Q: The target is a thioesterase domain-containing protein from Panagrolaimus sp. JU765: MPHGRGNLQYFKALEKYWKKRPNVHGFHSMLVNCELISAEPGRIKYEFPVLTQYTNPFGTLHGGCTFTLLDECLSNAIFDPEKHDKCQTGVTISMTISYLNGVRLGEKIIIEAQKLREGKSFAFIEGNVYRKSDGIPVALAQQTLALI

The starting minibinder is: MEEEEYEKTEDYELLAYELDGKLRVLIWGPKAKDEKEAKEKGKEALEKVLKKYYKAKAKDFENRVSKEFDGDYLYIARSTKKVEKKKK

This is the structural model for those sequences.
């Protein structure tokens, strides 16, 4: 294993952290269908199905759903199992998103989060969303977290 | 605290652990040219760990393959029901 490959333990830790979050109730209920599919420190991927309850009146993934997924998923790019077993990684103080293409009911998206920089007080995360079937970009985002 | 099983071979790294009463098995590293081959090799590794440590068969699992950032594949399996460990 050539790659700093404590990554299976990191994946396990992040998956357990992801499953414990109280924010999977109510407004964030879509997160129950957001599945971790790749994890290493600073770079993670999720997969998410576009189901009927996530669509706008035009039958495509609601931009607000995409925003919420990005807000929650990008925050985990700074996850450290030594620090975050019991608390949030940080609080979003800003996020910008560019919506590039729609995604129809029945398709899946991949959400990639990559840490760009982490200081003592702030972290900067980049997000990319693309359709799983053909890789067409769906959204781009940048997030600034205040570290807790 | 649930016991986990970990294996590292020349060909792959494997971690099996319990989550929400069900078994997760992560298998990283089998060299594969595409997703189909990665899924086949991941299933073979899954079958080996199940035979060694667990009272379950591969048919009791849902699985998927994810392409990692470095281009290798991660095989992710989750049981559809509770899985018991074999007696040591």
């Amino acid at each position: 294993m050539p790659h700093g490959r404590g990554n299976l333990q990191y994946f396990k830790a992040l998956e357990k952290y992801w499953k414990k979050r109280p924010n999977v109730h109510g407004f964030h209920s879509m997160l129950v269908n957001c599945e971790l599919i790749s994890a290493e420190p600073g770079r993670i991927k999720y997969e998410f199905p576009v189901l009927t309850q996530y669509t706008n009146p035009f039958g495509t993934l609601h931009g607000g759903c995409t925003f919420t997924l990005l807000d929650e998923c990008l925050s985990n790019a700074i996850f450290d199992p030594e620090k975050h077993d019991k608390c949030q990684t940080g609080v979003t103080i800003s996020m910008t998103i560019s919506y590039l293409n729609g995604v129809r009911l029945g398709e899946k998206i991949i959400i990639e989060a990559q840490k760009l920089r982490e200081g003592k007080s702030f972290a900067f995360i980049e997000g990319n969303v693309y359709r799983k079937s053909d890789g067409i970009p769906v959204a781009l985002a940048q997030q600034t977290l205040a570290l807790i | 605290m649930e016991e986990e099983e970990y294996e590292k071979t020349e060909d792959y790294e494997l971690l099996a652990y319990e989550l929400d009463g069900k078994l997760r098995v992560l298998i990283w590293g089998p060299k594969a040219k595409d997703e189909k081959e990665a899924k086949e090799k991941g299933k073979e590794a899954l079958e080996k760990v199940l035979k060694k440590y667990y009272k379950a068969k591969a048919k009791d699992f849902e699985n998927r393959v994810s392409k990692e950032f470095d281009g290798d594949y991660l095989y992710i399996a989750r049981s559809t029901k509770k899985v018991e460990k074999k007696k040591k």

Where do they meet?

A: Binder strands 2 and 3 cover a target helix bearing L8, F11, K12, E15, K16 and K19. Binder strand 4 and the following loop lie along the target's strands, around E35, I37 and R43 to E47. All structures and binding effects here are computed estimates, awaiting experimental confirmation. Each variant is compared with the template, the best design so far.

Q: Is the binder's E68H variant stronger or weaker than the template?

A: Neither; predicted binding is equivalent. On strand 4, E68 hydrogen-bonds to target S38 but sits near the like-charged E40. Histidine hydrogen-bonds to both, yet brings no net gain, so the template stays.

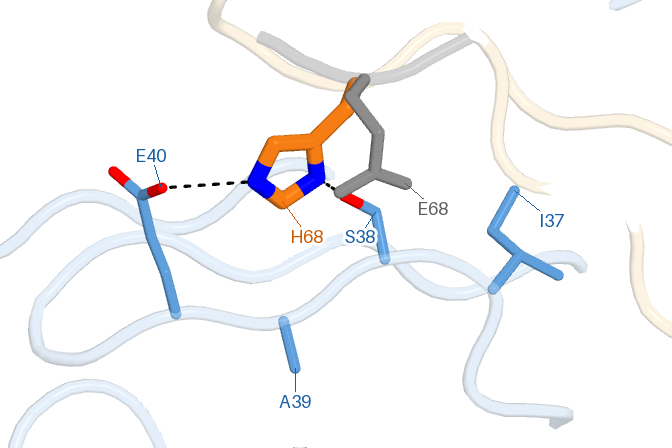
E68H beside target S38 and E40, with the old side chain gray, the new one orange and target residues blue. The close-ups each come from a single predicted structure, whose polar contacts are dashed; the text follows the consensus of the predictions, so the two can differ.

Q: What would you expect from E4Y with F69V?

A: Probably much weaker binding. Both are loop positions. Tyrosine loses E4's hydrogen bond to target Q9 and salt bridge to K12, while valine only grazes R43, where F69 lay against target R43, I44 and K45. Either loss could be responsible.

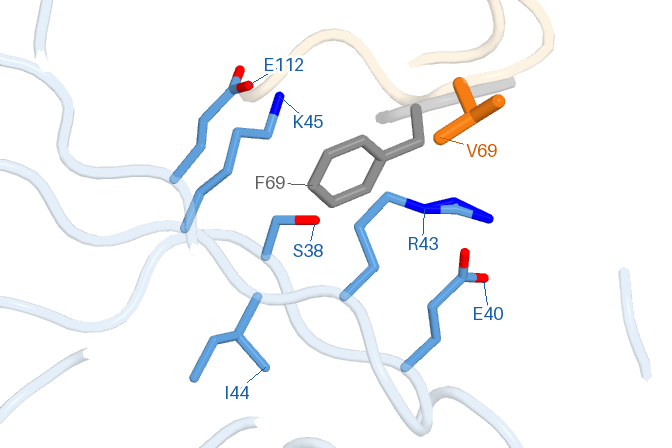
F69V near target R43, I44 and K45.

Q: True or false: Y17K changes binding very little.

A: False; predicted binding deteriorates sharply. Y17, on strand 2, rests against target K12 and hydrogen-bonds to E15. The lysine variant yields no reliable pose, so its contacts are unknown, though a flexible cation plausibly replaces a ring poorly among the helix's lysines.

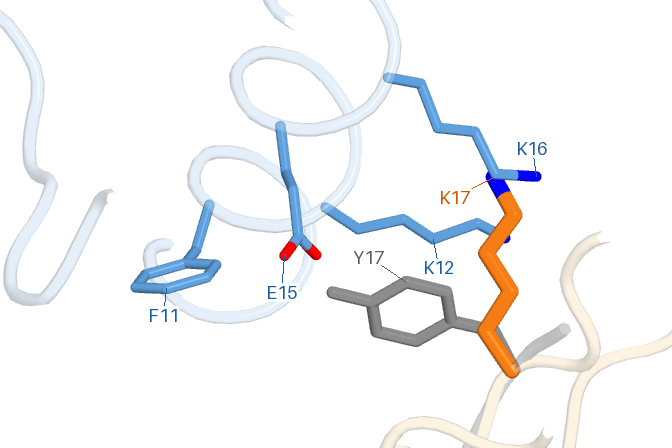
Y17K laid onto the earlier design's pose, near target K12, E15 and K16.

Q: Do E4M and S66T improve complementarity?

A: No, modelled binding worsens. On strand 4, threonine preserves serine's packing against target I37 and the hydrogen bond to its backbone. Methionine forfeits E4's polar links to Q9 and K12, making it the likelier culprit, even though binder E2 now pairs with K12.

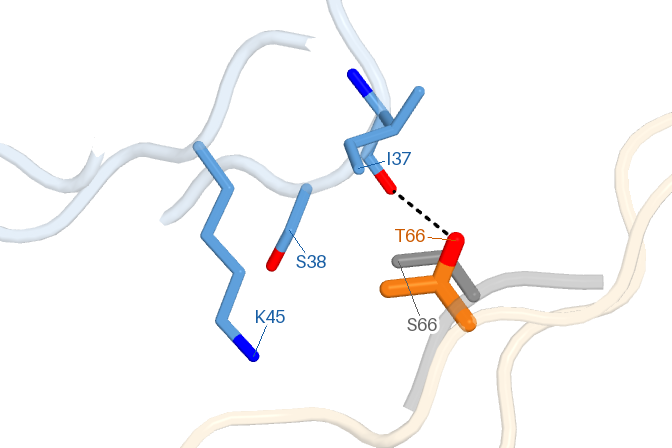
S66T beside target I37 and S38.

Q: Does V25I make a stronger binder or a weaker one?

A: Neither, by prediction. This strand 3 position has no steady contact with the target as either residue, so the extra methyl group has little to offer. Valine stays.

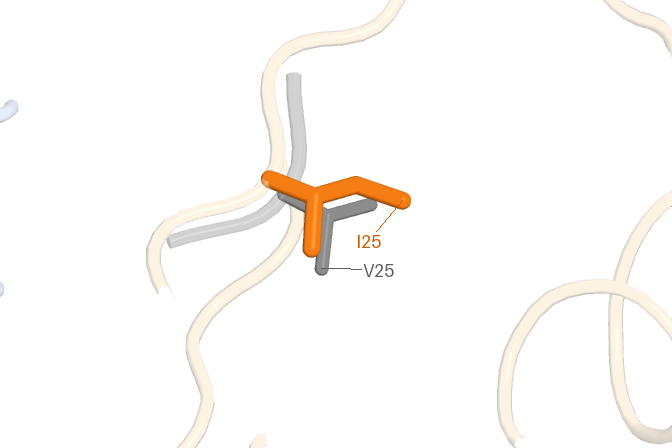
V25I, with no target residue close enough to draw.

Q: What should L26F with D72L do to binding?

A: Probably weaken it greatly. L26, on strand 3, nestles against target L8 and F11, while D72, on strand 5, has no lasting target contact. A larger ring might crowd that hydrophobic patch, but the variant cannot be placed with confidence, and the cause is unresolved.

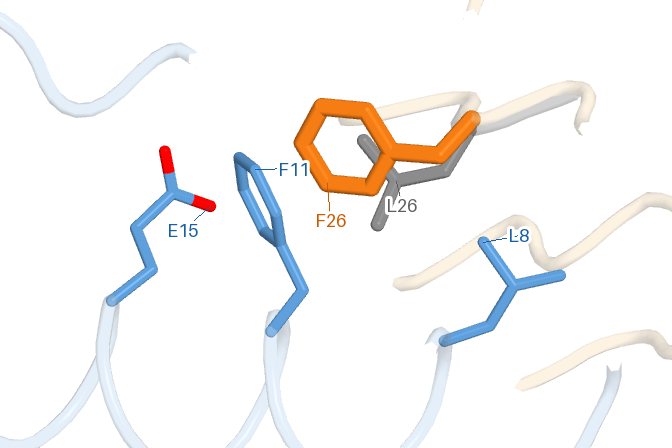
L26F near target L8, F11 and E15.

Q: True or false: E68D makes little difference.

A: False; predicted binding improves, and this becomes the template. The shorter acid gives up the hydrogen bond to target S38 and remains near E40. The benefit may be indirect: neighbouring F69 now also reaches target E112 and Q114, and binder W28 trades contact with H3 for L8.

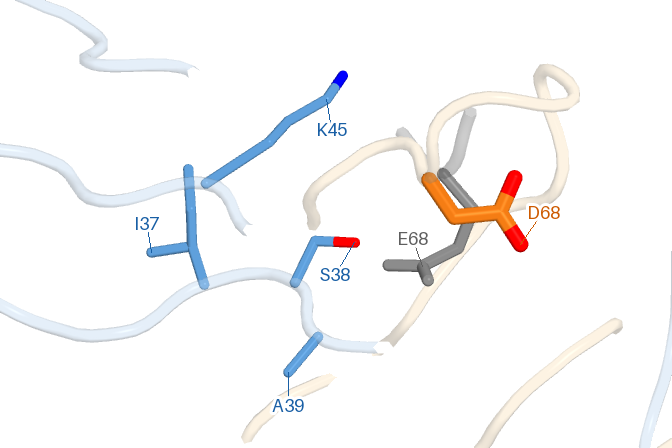
E68D near target I37, S38 and K45.

Q: Do R64K and R78H together improve the fit?

A: Yes, computed binding improves, and both enter the template. On strand 4, K64 keeps arginine's salt bridges to target E35 and E47, although it approaches the like-charged K108. Position 78, on strand 5, has no steady contact in either the previous template or this one. Binder D20 gains packing against target K19, but the contacts do not clearly explain the gain or assign it to either substitution.

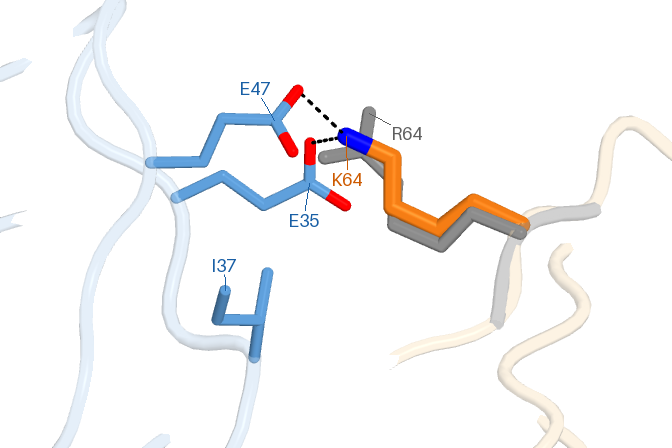
R64K beside target E35, I37 and E47.

Q: Is the Y17E variant stronger or weaker?

A: Much weaker, in the prediction. Tyrosine's packing against target K12 and K16 disappears, and its hydrogen bond to E15 gives way to like charges side by side. Binder E4 and L15 also let go of Q9. Since both charges fare badly here, losing tyrosine itself seems the common problem.

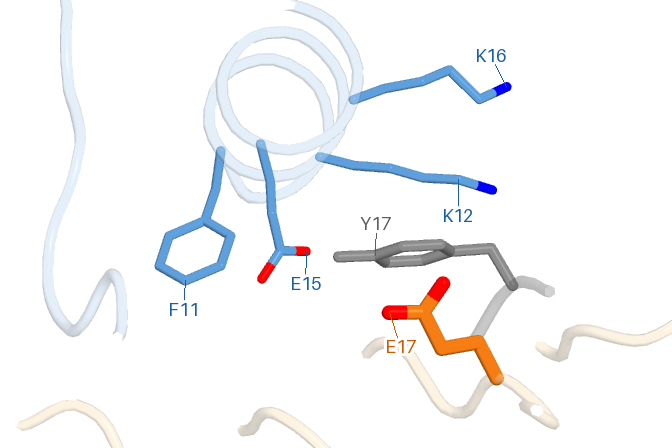
Y17E near target K12, E15 and K16.

Q: What do you expect of Y6F with D68L?

A: Probably weaker binding. On strand 1, phenylalanine lies against target R5 just as tyrosine did. Leucine removes the repulsion with E40 and touches S38, but binder D70 loses its salt bridge to R43. That loop may be disturbed, though neither substitution is isolated.

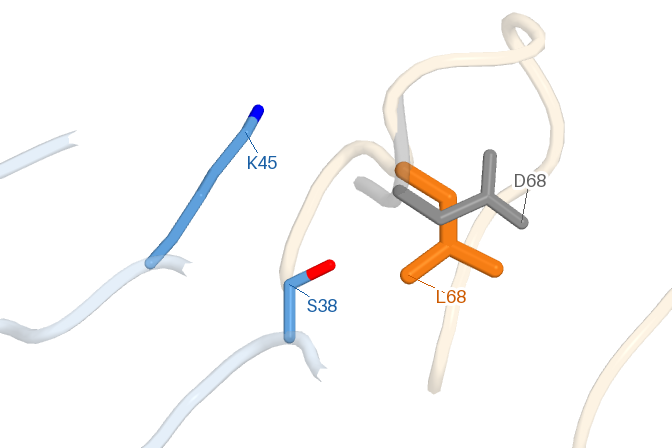
D68L near target S38 and K45.

Q: True or false: Y17H with D20E leaves binding much the same.

A: False; modelled binding falls steeply. At loop position 20, glutamate keeps the salt bridge to target K19, though not the packing. Histidine only brushes K12 and loses tyrosine's contacts with E15 and K16. The smaller ring is the likelier cause, apparently unable to span this stretch of helix.

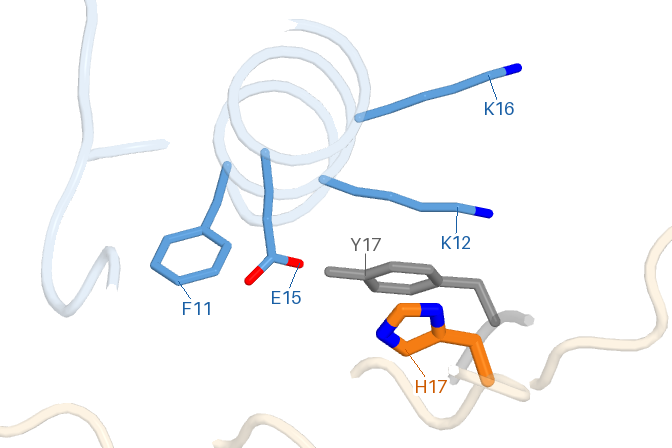
Y17H near target K12, E15 and K16.

Q: Does F69V alone improve complementarity?

A: No, predicted binding is far worse. F69 lies across target R43, I44, K45, E112 and Q114, whereas valine reaches only R43. Long charged side chains have hydrocarbon stems on which a flat ring can rest, and valine seems too short to cover them.

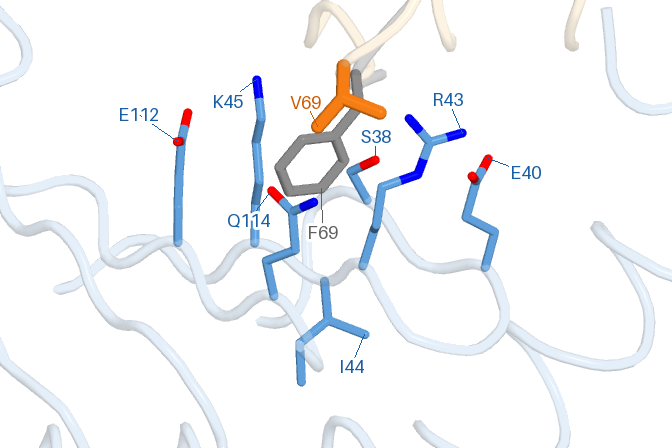
F69V near target R43, K45, E112 and Q114.

Q: Is a variant with K67D and D70A stronger or weaker?

A: Weaker, as modelled. On strand 4, D67 retains the backbone hydrogen bond to target K45 and adds a salt bridge to it. In the loop, alanine removes D70's salt bridge to R43 along with its repulsion from E40. Binder F69 also loses Q114, and W28 loses L8. The new charge pair apparently cannot offset these losses.

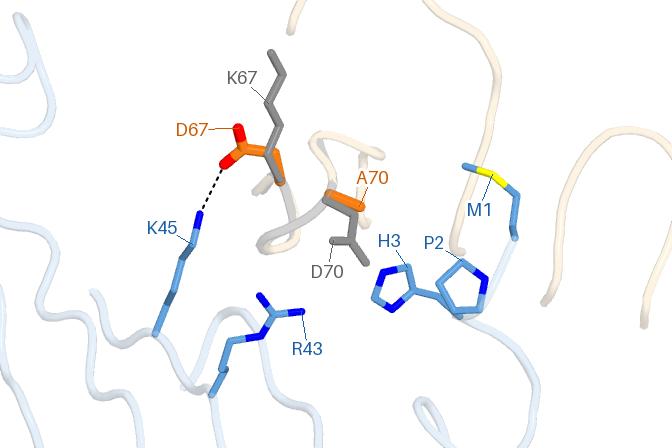
K67D and D70A near target R43 and K45.

Q: What would E18Q with F69L do?

A: Probably weaken binding considerably. Leucine keeps target R43, K45 and E112 but misses I44 and Q114, suggesting that being hydrophobic is not enough. On strand 2, however, Q18 loses the backbone hydrogen bond to target K16, and binder Y17 and D20 lose helix contacts, so both substitutions may contribute.

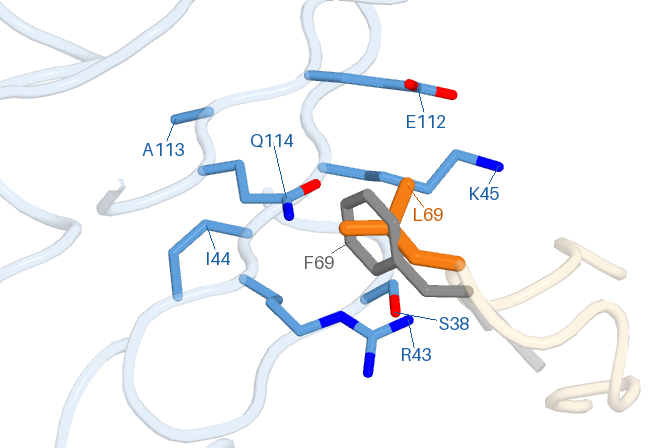
F69L near target R43, K45, E112 and Q114.

Q: True or false: Y17F with E18L has little effect.

A: False; computed binding deteriorates badly. Phenylalanine still rests on target K12, but loses K16 and has no hydroxyl to offer E15. L18 also loses the backbone hydrogen bond to K16. The hydroxyl may well matter, although this pair cannot establish that.

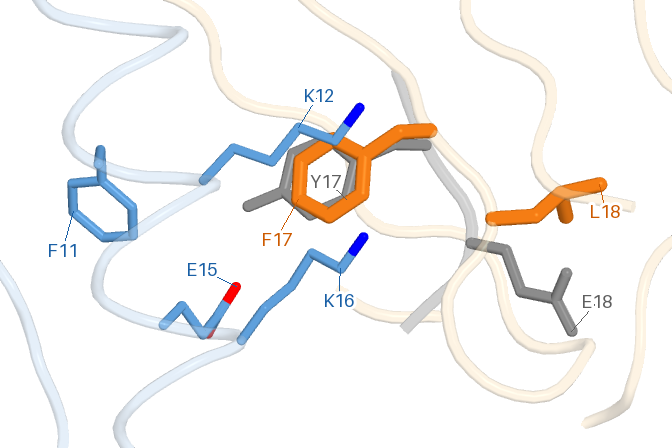
Y17F and E18L near target K12, E15 and K16.

Q: Do E2Q and D20A improve the interface?

A: No, predicted binding is essentially unchanged, and the template stays. These loop substitutions remove E2's salt bridges to target K12 and K16, and D20's to K19. Such pairs probably contribute little when they are flexible and exposed to water.

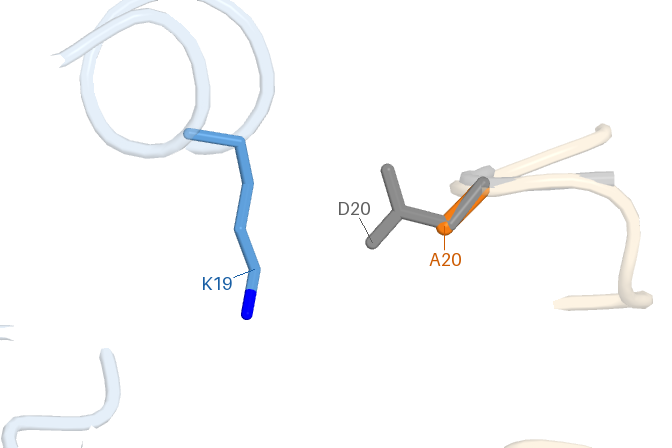
D20A near target K19.

Q: Is the variant with K57P and K88Q stronger or weaker?

A: Neither; it is expected to bind about equally. Both are loop positions without steady target contact before or after. Binder D20 stops packing against target K19, at no evident cost. Neither substitution is kept.

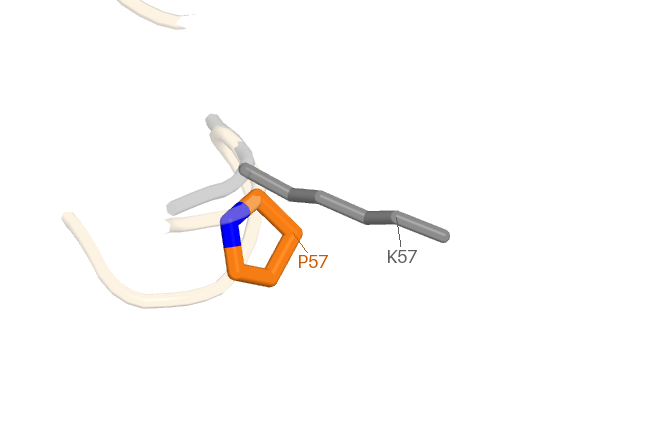
K57P, with no target residue close enough to draw.

Q: What would you expect from F69K?

A: Probably far weaker binding. Lysine touches only target R43, and binder D70 loses its salt bridge to that residue. Lysine has length but no flat face, and its charge may be unwelcome near R43 and K45. As with valine, most of the ring's coverage is gone.

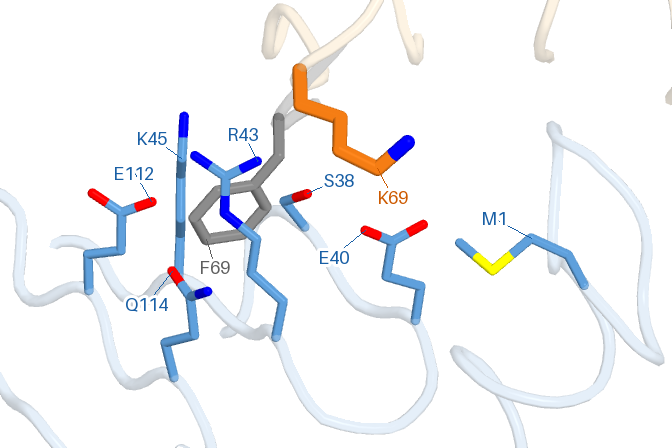
F69K near target R43, K45 and E112.

Q: True or false: D70E changes binding very little.

A: True, according to the prediction. The longer loop acid keeps the salt bridge to target R43 and no longer sits near E40, but that relief brings no clear benefit. D70 stays.

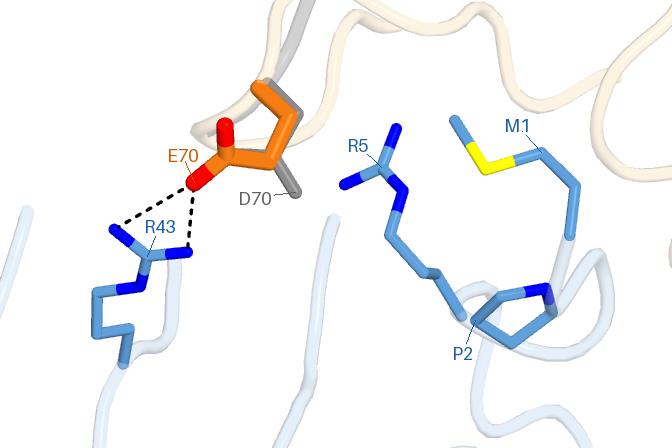
D70E near target R5 and R43.

Q: Which design is best overall?

A: The one carrying E68D, R64K and R78H. It has a confidently modelled interface and is predicted to bind far better than the start.

Its sequence is: MEEEEYEKTEDYELLAYELDGKLRVLIWGPKAKDEKEAKEKGKEALEKVLKKYYKAKAKDFENKVSKDFDGDYLYIAHSTKKVEKKKK

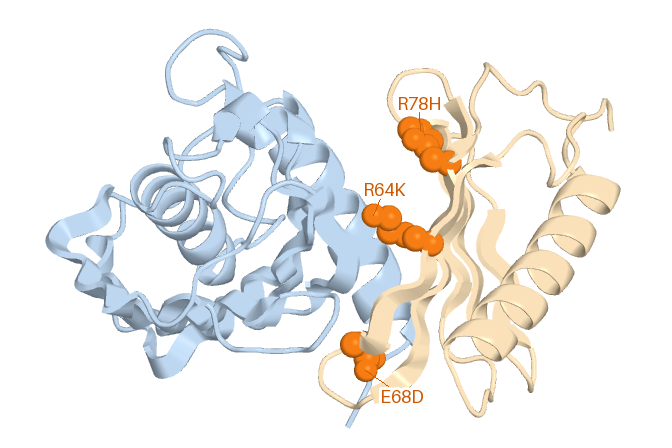
The final complex, with the target pale blue, the binder pale orange and side chains that differ from the start as orange spheres.

Q: What does this target want from a binder?

A: Above all, the predictions favor a pair of aromatic anchors: Y17, spanning target K12 and K16 while hydrogen-bonding to E15, and F69, covering R43 to K45, E112 and Q114. Every variant replacing either is predicted to bind far worse.

Around them, the best design places binder L15, L26, W28 and L74 over the hydrophobic patch at target L8 and F11, while S66 and K67 hydrogen-bond along the target's strands. The predictions favor a short acid at binder position 68 and, as a pair, H78 with K64, whose positive charge faces target E35 and E47. Acids at binder positions 4 and 70 look worth keeping for target K12 and R43, though they were removed only alongside other substitutions. The salt bridges from binder E2 and D20 appear dispensable.

Avoid smaller or charged side chains at the anchors, be wary of extra bulk at binder position 26, and do not assume that adding a salt bridge or removing a repulsion will strengthen predicted binding.